Side-chain substitutions in a nanobody directed at a carbohydrate binding domain

The target is a carbohydrate binding domain-containing protein from Terrimicrobium sacchariphilum.

Target sequence: MSDGEETPTGWVCSSFRDSSPLVLTRDTEVFATGPASLRVHAESAEAQGNVSQTFVAPGGTFTVAGSIKADKSLRATVQLQEKNDAGERIASHEIAAGKEDWKTFEKTITLQDQTARCVLILNVKGQGNAWLDEIVVK

Starting nanobody, numbered sequentially along the chain: EVQLQASGGGLVQPGGSLRLSCAASGITLGDYRMSWYRQAPGKQREVVATIDEFDFLMYQDSVEGRFTISRDMAKNTVYLQMNSLKPEDTAVYFCNARHVERGSVQYWGQGTQVTVSS

Predicted complex (target, then binder):
Amino acid sequence: MSDGEETPTGWVCSSFRDSSPLVLTRDTEVFATGPASLRVHAESAEAQGNVSQTFVAPGGTFTVAGSIKADKSLRATVQLQEKNDAGERIASHEIAAGKEDWKTFEKTITLQDQTARCVLILNVKGQGNAWLDEIVVK
Amino acid sequence: EVQLQASGGGLVQPGGSLRLSCAASGITLGDYRMSWYRQAPGKQREVVATIDEFDFLMYQDSVEGRFTISRDMAKNTVYLQMNSLKPEDTAVYFCNARHVERGSVQYWGQGTQVTVSS
């Protein structure tokens, strides 16, 4: 089994402990708009880590939108980070936190001039599931 | 050639502090999840703290609030600040770099001994 999990949409998964891994799957049963969502599963209470997707900075101002859901036992937050050409983090934006019911989010972000890449990050700690659906950058 | 040079260990009294350093060469820290592991005598090596490419910090429960992992990108160095040290923190500490995408590529530094004793 690969410890850097292949994702349905190019998401990268990183687990703090190999013995308490995070697992990414395409979920066709739990979703906001369908036909599927991205599910992160944490099997044990000691699990923590993140799932991320990196994209080339679009420049200027853009909006990140989507939907998030998370079990009460799994703390889940969405952050967007700006990175420069050297790979250094130069800004962070809190986007959303997971709740038991689906929650839509929409955040407009103005990028710094030196930003080369953006990273959308779902951070998790605990046990259970978190879901992302309809992630768009517009 | 990738090298991770760990240093900063020593003998310290309970309640004391130490700062470990892991100087990296042959890699760019931003592409790696950087971790400190420790191994006490007769025990398995265990992850203590991790700082990933996004600067998210993750800690073993027993050290959270006492230990702080950080990095200096200009010096290509990772640190572990250890405060309020306890005898159970006695171990050899190792730094580790794991590639963030697939994780199959990783490197280990040589250990540095931390001894917490009266």

All structures and binding changes described here come from a computational model's assessment of each variant's interface, and none is measured.

1. The first mutant combines p.Phe56Tyr in CDR2 with p.Arg98Lys in CDR3 and ranks far lower than the starting nanobody, which remains the parent sequence. In the parent, binder Phe56 rests against target Gln79, Ile121 and Asn123, while binder Arg98 forms a salt bridge with target Asp18. Tyrosine adds a hydroxyl that needs room and a polar partner, and lysine shortens the cationic side chain. The mutant cannot be placed reliably on the target, so neither change can be singled out.

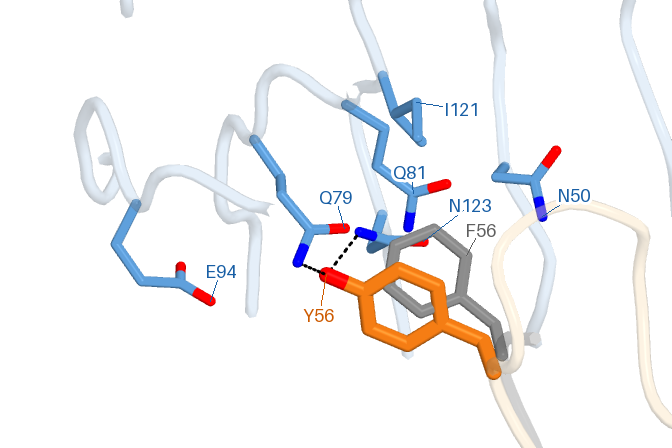
The p.Phe56Tyr site near target Gln79, Ile121 and Asn123, with the old side chain gray, the new one orange and target residues blue. Each close-up shows one of several predicted models, with close polar atoms joined by dashes; the discussion ignores those that don't recur across predictions.

2. The CDR3 substitution p.Ser104Gly is predicted to be neutral. Removing the side chain gives the backbone more freedom, but neither serine nor glycine has a persistent contact with the target here. The parent sequence is kept.

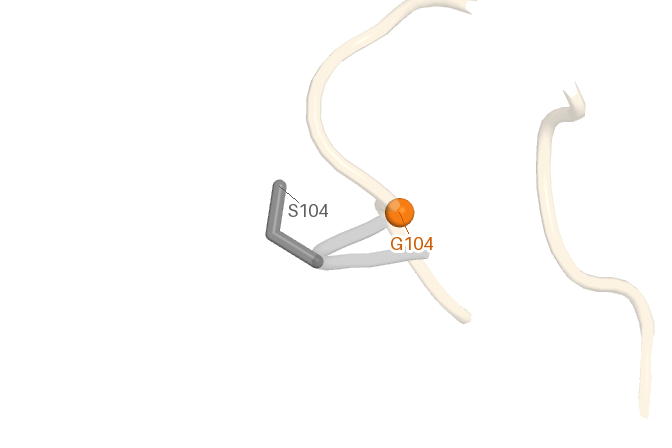
The p.Ser104Gly site, with no target residue close enough to be drawn.

3. Together, p.Met58Arg and p.Tyr59Asn in CDR2 are expected to hurt severely, and are discarded. Binder Met58 lies against target Phe16 and Gln48, and the backbone of binder Tyr59 hydrogen-bonds to that glutamine. Placing a charge in a packing position may be costly, as may losing the neighbouring tyrosine ring, but the mutant yields no dependable complex in which to check either idea.

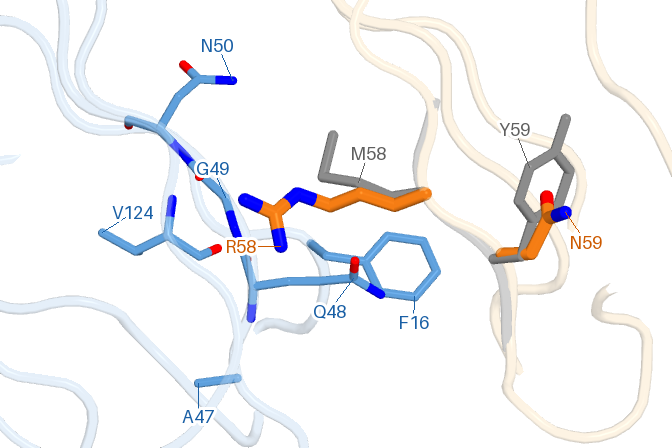
The p.Met58Arg and p.Tyr59Asn mutant laid onto the parent's pose, near target Phe16, Gln48 and Asn50.

4. On its own, p.Arg98Lys in CDR3 underperforms in silico, so arginine stays. Both side chains form a salt bridge with target Asp18, and the contacts therefore do not explain the difference. Arginine's longer reach and broad guanidinium group may suit the site better. The penalty is smaller than in mutant 1, suggesting that p.Phe56Tyr adds to the loss there.

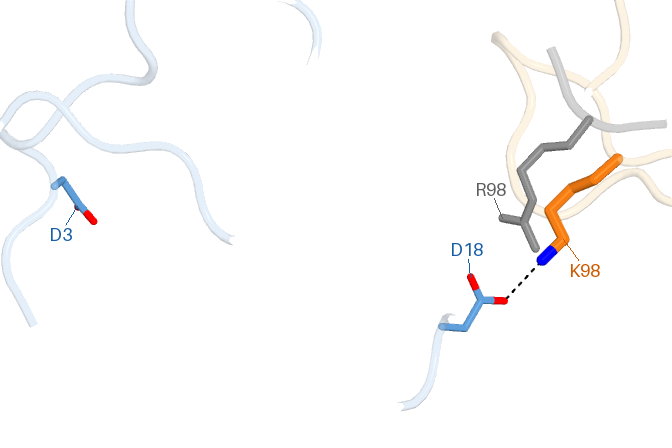
The p.Arg98Lys site with target Asp3 and Asp18.

5. A mutant carrying p.Val100Ala and p.Ser104Gly, both in CDR3, ranks higher and becomes the parent sequence. Binder Val100 has no lasting contact, whereas Ala100 grazes target Val12; position 104 stays out of the interface. Elsewhere, the binder's Gly30 backbone gains a hydrogen bond to target Lys83, and binder Asp31 pairs with target Arg117. The hydrogen bond from binder Tyr59 to target Gln48 disappears, as does the salt bridge from binder Glu64 to target Lys125. Since p.Ser104Gly alone is neutral, the alanine is the likelier cause, perhaps letting the loops settle differently, although a joint effect is possible.

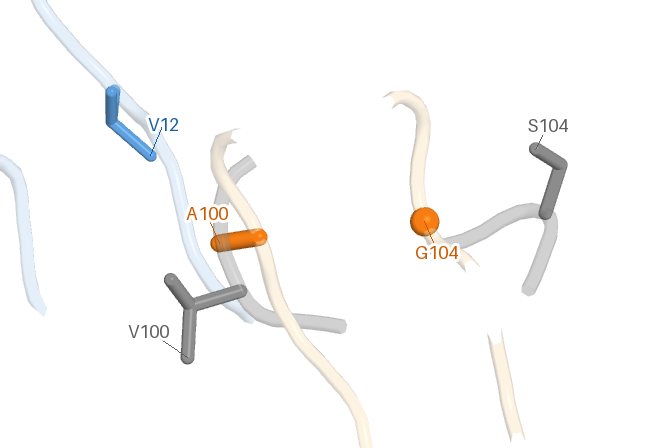
The p.Val100Ala and p.Ser104Gly sites with target Val12.

6. Pairing p.Arg33Gly in CDR1 with p.Phe54Ala in CDR2 is predicted to be strongly deleterious, and the parent sequence stands. Binder Arg33 hydrogen-bonds to target Ser14 and the Ser15 backbone. Binder Phe54 nestles among target Asn50, Ser52, Lys83, Val119 and Ile121. With both side chains cut back, no credible binding mode emerges. A methyl group cannot cover the strand surface as a phenyl ring does, which is a plausible cause, though the two losses are not separated.

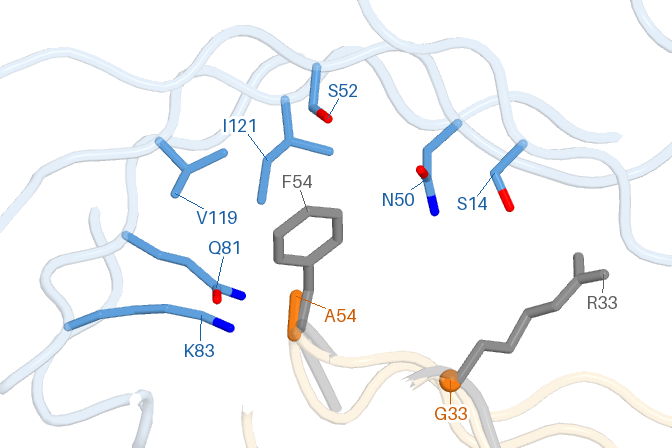
The p.Phe54Ala and p.Arg33Gly mutant laid onto the parent's pose, near target Ser14, Asn50, Lys83, Val119 and Ile121.

7. With p.Asp31Glu in CDR1 and p.Met58Ile in CDR2, the nanobody ranks lower, and neither is retained. Binder Glu31 keeps the negative charge but loses the salt bridge to target Arg117. The branched Ile58 still meets target Phe16 and Gln48, as methionine does, while binder Arg33 loses its hydrogen bond to target Ser14. The lost polar contacts may account for the decline: even conservative changes alter reach and shape.

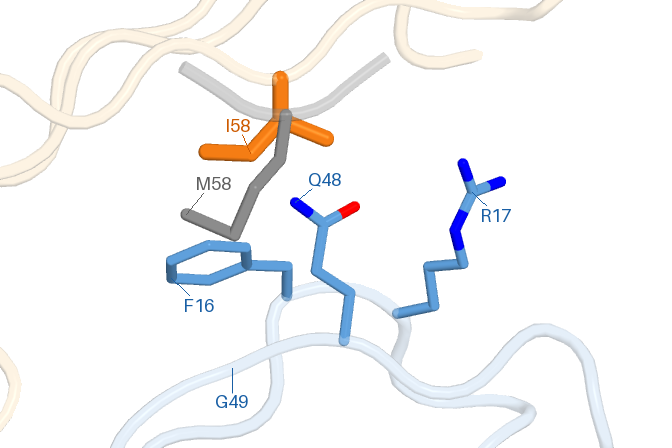
The p.Met58Ile site with target Phe16, Arg17, Gln48 and Gly49.

8. The single CDR1 substitution p.Gly30Asp underperforms by a wide margin in silico and is set aside. The parent's Gly30 backbone hydrogen-bonds to target Lys83, whereas the mutant has no well-defined placement. In this parent's binding geometry, the loop may lack room for a charged side chain or rely on glycine's flexibility.

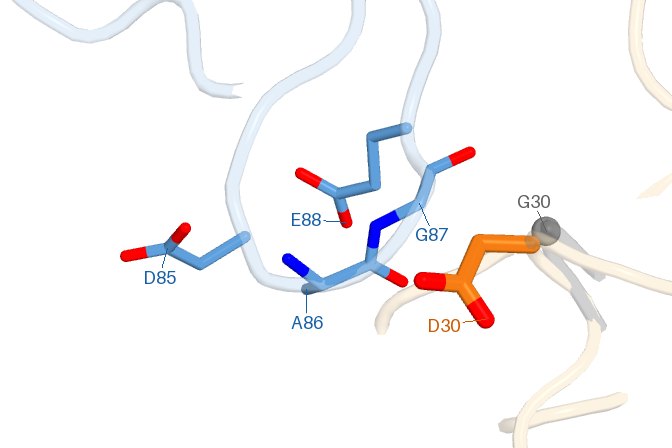
The p.Gly30Asp mutant laid onto the parent's pose, beside target Asp85, Ala86, Gly87 and Glu88.

9. Introducing p.Arg33Leu in CDR1 and p.Leu57Ile in CDR2 is expected to hurt, leaving the parent sequence in place. Binder position 33 trades its hydrogen bonds to target Ser14 and Ser15 for packing against Phe16. Binder position 57 goes from brushing target Gln48 to making a backbone hydrogen bond with it. Target Phe16 gains contact with binder Asp52 but loses binder Val47. Binder Met58 also reaches target Arg17, and binder Arg98 bonds to the target's Ser15 backbone. These exchanges give no clear reason for the decline, and show that new contacts need not improve a prediction.

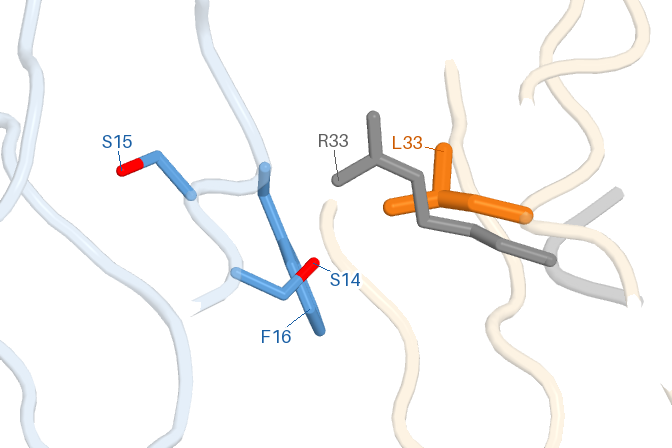
The p.Arg33Leu site with target Ser14, Ser15 and Phe16.

10. The combination of p.Arg33Ile in CDR1 and p.Met58Ala in CDR2 outperforms the parent sequence in silico and replaces it. Binder Ile33 gives up arginine's hydrogen bonds and only skims target Ser15 and Phe16. Binder Ala58 keeps contact with target Phe16 but releases Gln48. The nanobody shifts: its framework residue Val47 moves from target Phe16 to Arg17, its Thr50 hydrogen-bonds to that arginine, and its Asp52 meets target Phe16. The links from binder Gly30 and Asp31 to target Lys83 and Arg117 are lost. Smaller side chains may allow a better fit around the target's Phe16 loop, but neither substitution can take the credit alone.

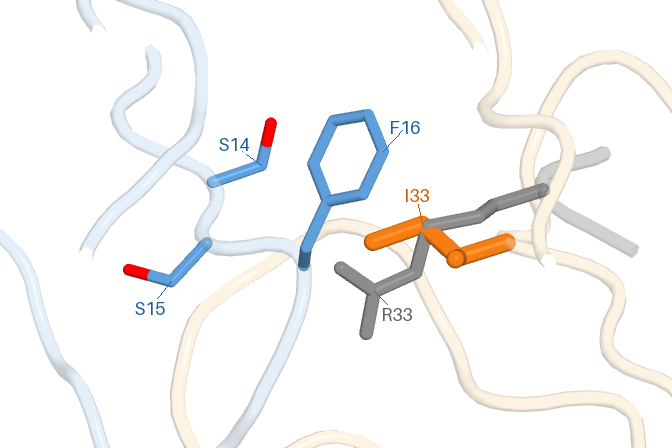
The p.Arg33Ile site with target Ser14, Ser15 and Phe16.

11. In CDR2, p.Glu53Gln is predicted to be beneficial and is carried forward. Binder Gln53 preserves the backbone hydrogen bond to target Lys83 but drops glutamate's bond to target Ser14. That serine now bonds to the backbone of binder Ala100, while binder Phe56 loses contact with target Asn50. A neutral amide is generally cheaper to remove from water than a carboxylate, which may favor glutamine at a position where glutamate makes no salt bridge to the target.

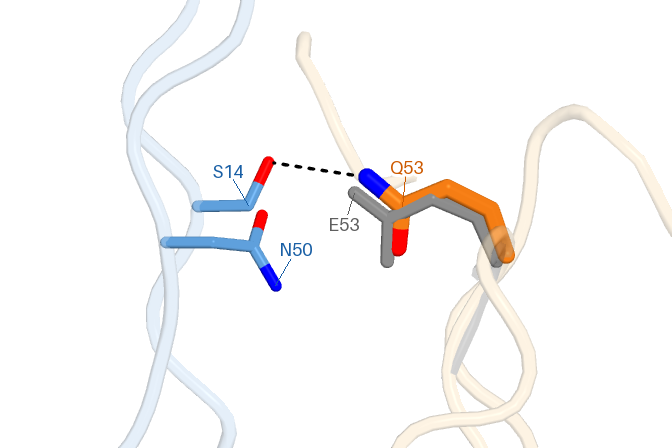
The p.Glu53Gln site with target Ser14 and Asn50.

12. The CDR2 pair p.Thr50Ile and p.Asp55Pro ranks far lower and is not adopted. Binder Ile50 lies against target Phe16 and Arg17 but lacks threonine's hydroxyl, and the hydrogen bond to Arg17 is gone. Binder Pro55 offers target Arg89 only a backbone hydrogen bond, in place of aspartate's packing and salt bridge. Nearby, binder Phe54 loses its backbone bond to target Gln81 and its contact with Lys83, and binder Leu57 loses its backbone bond to target Gln48. A new hydrogen bond from binder Gln106 to target Asp18 evidently does not compensate. Poorer pairing with the arginines and proline's backbone constraint could both contribute.

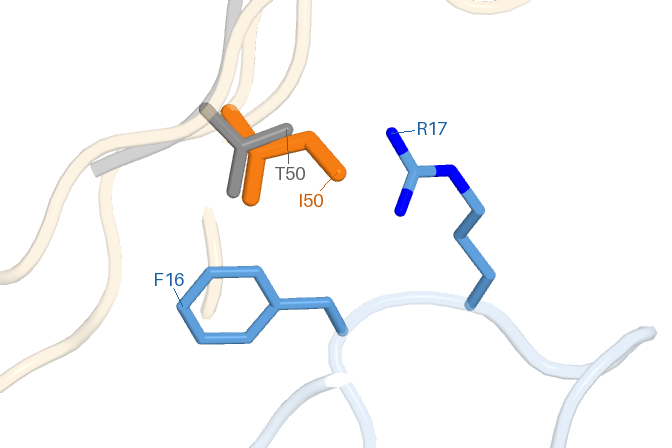
The p.Thr50Ile site with target Phe16 and Arg17.

13. Combining p.Asp31Leu in CDR1 with p.Leu57Val in CDR2 leaves the ranking essentially unchanged, and the parent sequence is kept. Binder position 31 now makes no stable contact as either aspartate or leucine. Binder Val57 lightly touches target Phe16 and Gln48 without leucine's backbone hydrogen bond to Gln48, suggesting that this bond is dispensable.

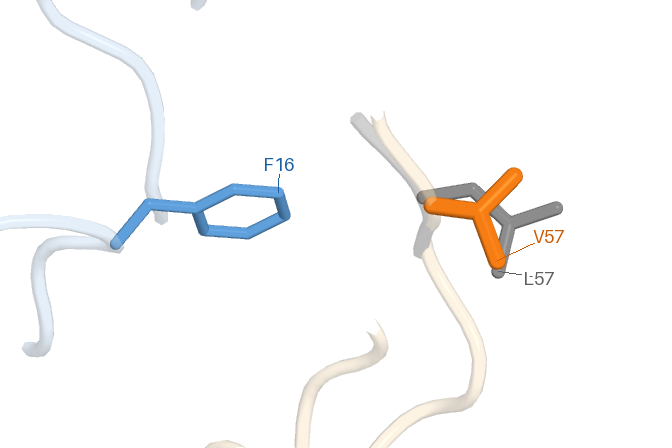
The p.Leu57Val site with target Phe16.

14. The mutant with p.Gly30Asp in CDR1 and p.Gly103Lys in CDR3 is predicted to be neutral and is not taken further. Binder Gly30 no longer engages the target in this parent, whereas Asp30 forms a salt bridge with target Lys83 and rests against Gly87. Binder position 103 has no regular partner before or after. The contrast with mutant 8 suggests that the shifted nanobody can accommodate the aspartate, although the new ion pair brings no evident gain.

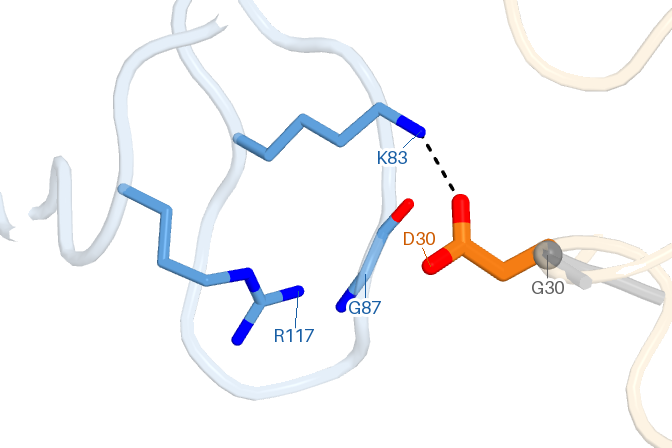
The p.Gly30Asp site with target Lys83, Gly87 and Arg117.

15. When p.Gly30Asp in CDR1 is joined by p.Gln106Glu in CDR3, the mutant ranks about level with the parent sequence, which is retained. Unlike glycine, binder Asp30 again pairs with target Lys83 and touches Gly87, while neither residue at binder position 106 holds a contact. The salt bridge may only just repay the cost of desolvating its charges.

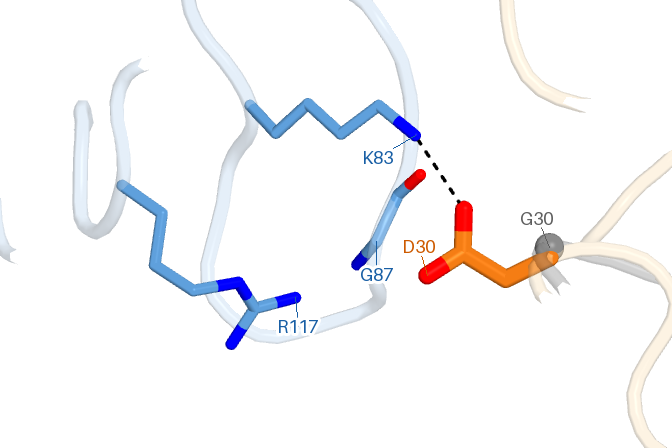
The p.Gly30Asp site in this mutant, with target Lys83, Gly87 and Arg117.

The best design overall is mutant 11, which carries p.Arg33Ile, p.Glu53Gln, p.Met58Ala, p.Val100Ala and p.Ser104Gly. It ranks far higher than the starting nanobody, and its interface is predicted with confidence.

Final sequence: EVQLQASGGGLVQPGGSLRLSCAASGITLGDYIMSWYRQAPGKQREVVATIDQFDFLAYQDSVEGRFTISRDMAKNTVYLQMNSLKPEDTAVYFCNARHAERGGVQYWGQGTQVTVSS

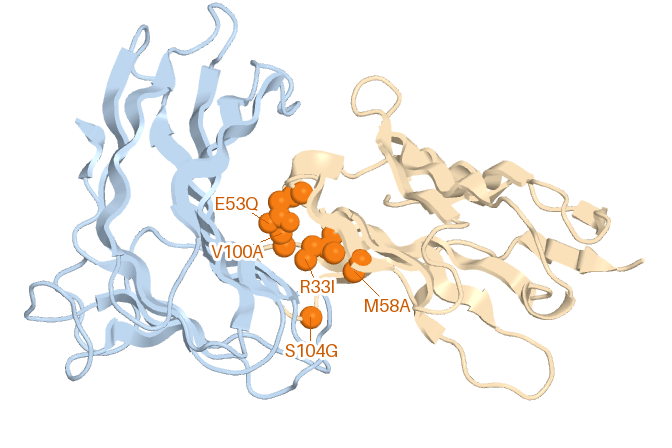
The final complex, with the target pale blue, the binder pale orange and side chains that differ from the start as orange spheres.

The predictions favor a binder that lays CDR2 aromatics on the target's strands: Phe54 against target Val119, Ile121 and their neighbours, and Phe56 against target Gln79, Ile121, Asn123 and the loop residue Phe16. Around these rings they favor polar partners for the target's charged loops, namely a hydroxyl at binder position 50 for Arg17, a carboxylate at 55 for Arg89, and arginine in preference to lysine at 98 for Asp18. Binder Asp52 adds a hydrogen bond to target Asn50, and neutral glutamine is preferred to glutamate at binder position 53. Isoleucine at 33 with alanine at 58 is favored as a pair, as is alanine at 100 with glycine at 104.

The modelled results argue against combinations that shrink binder Phe54, add a hydroxyl to Phe56, put a charge at 58, or strip the polar groups from 50 and 55. In the final binding geometry, binder positions 30, 31, 57, 103 and 106 tolerate the changes tried without predicted benefit. Such tolerance can depend on how the nanobody sits, so a substitution is best judged again whenever the binding geometry changes.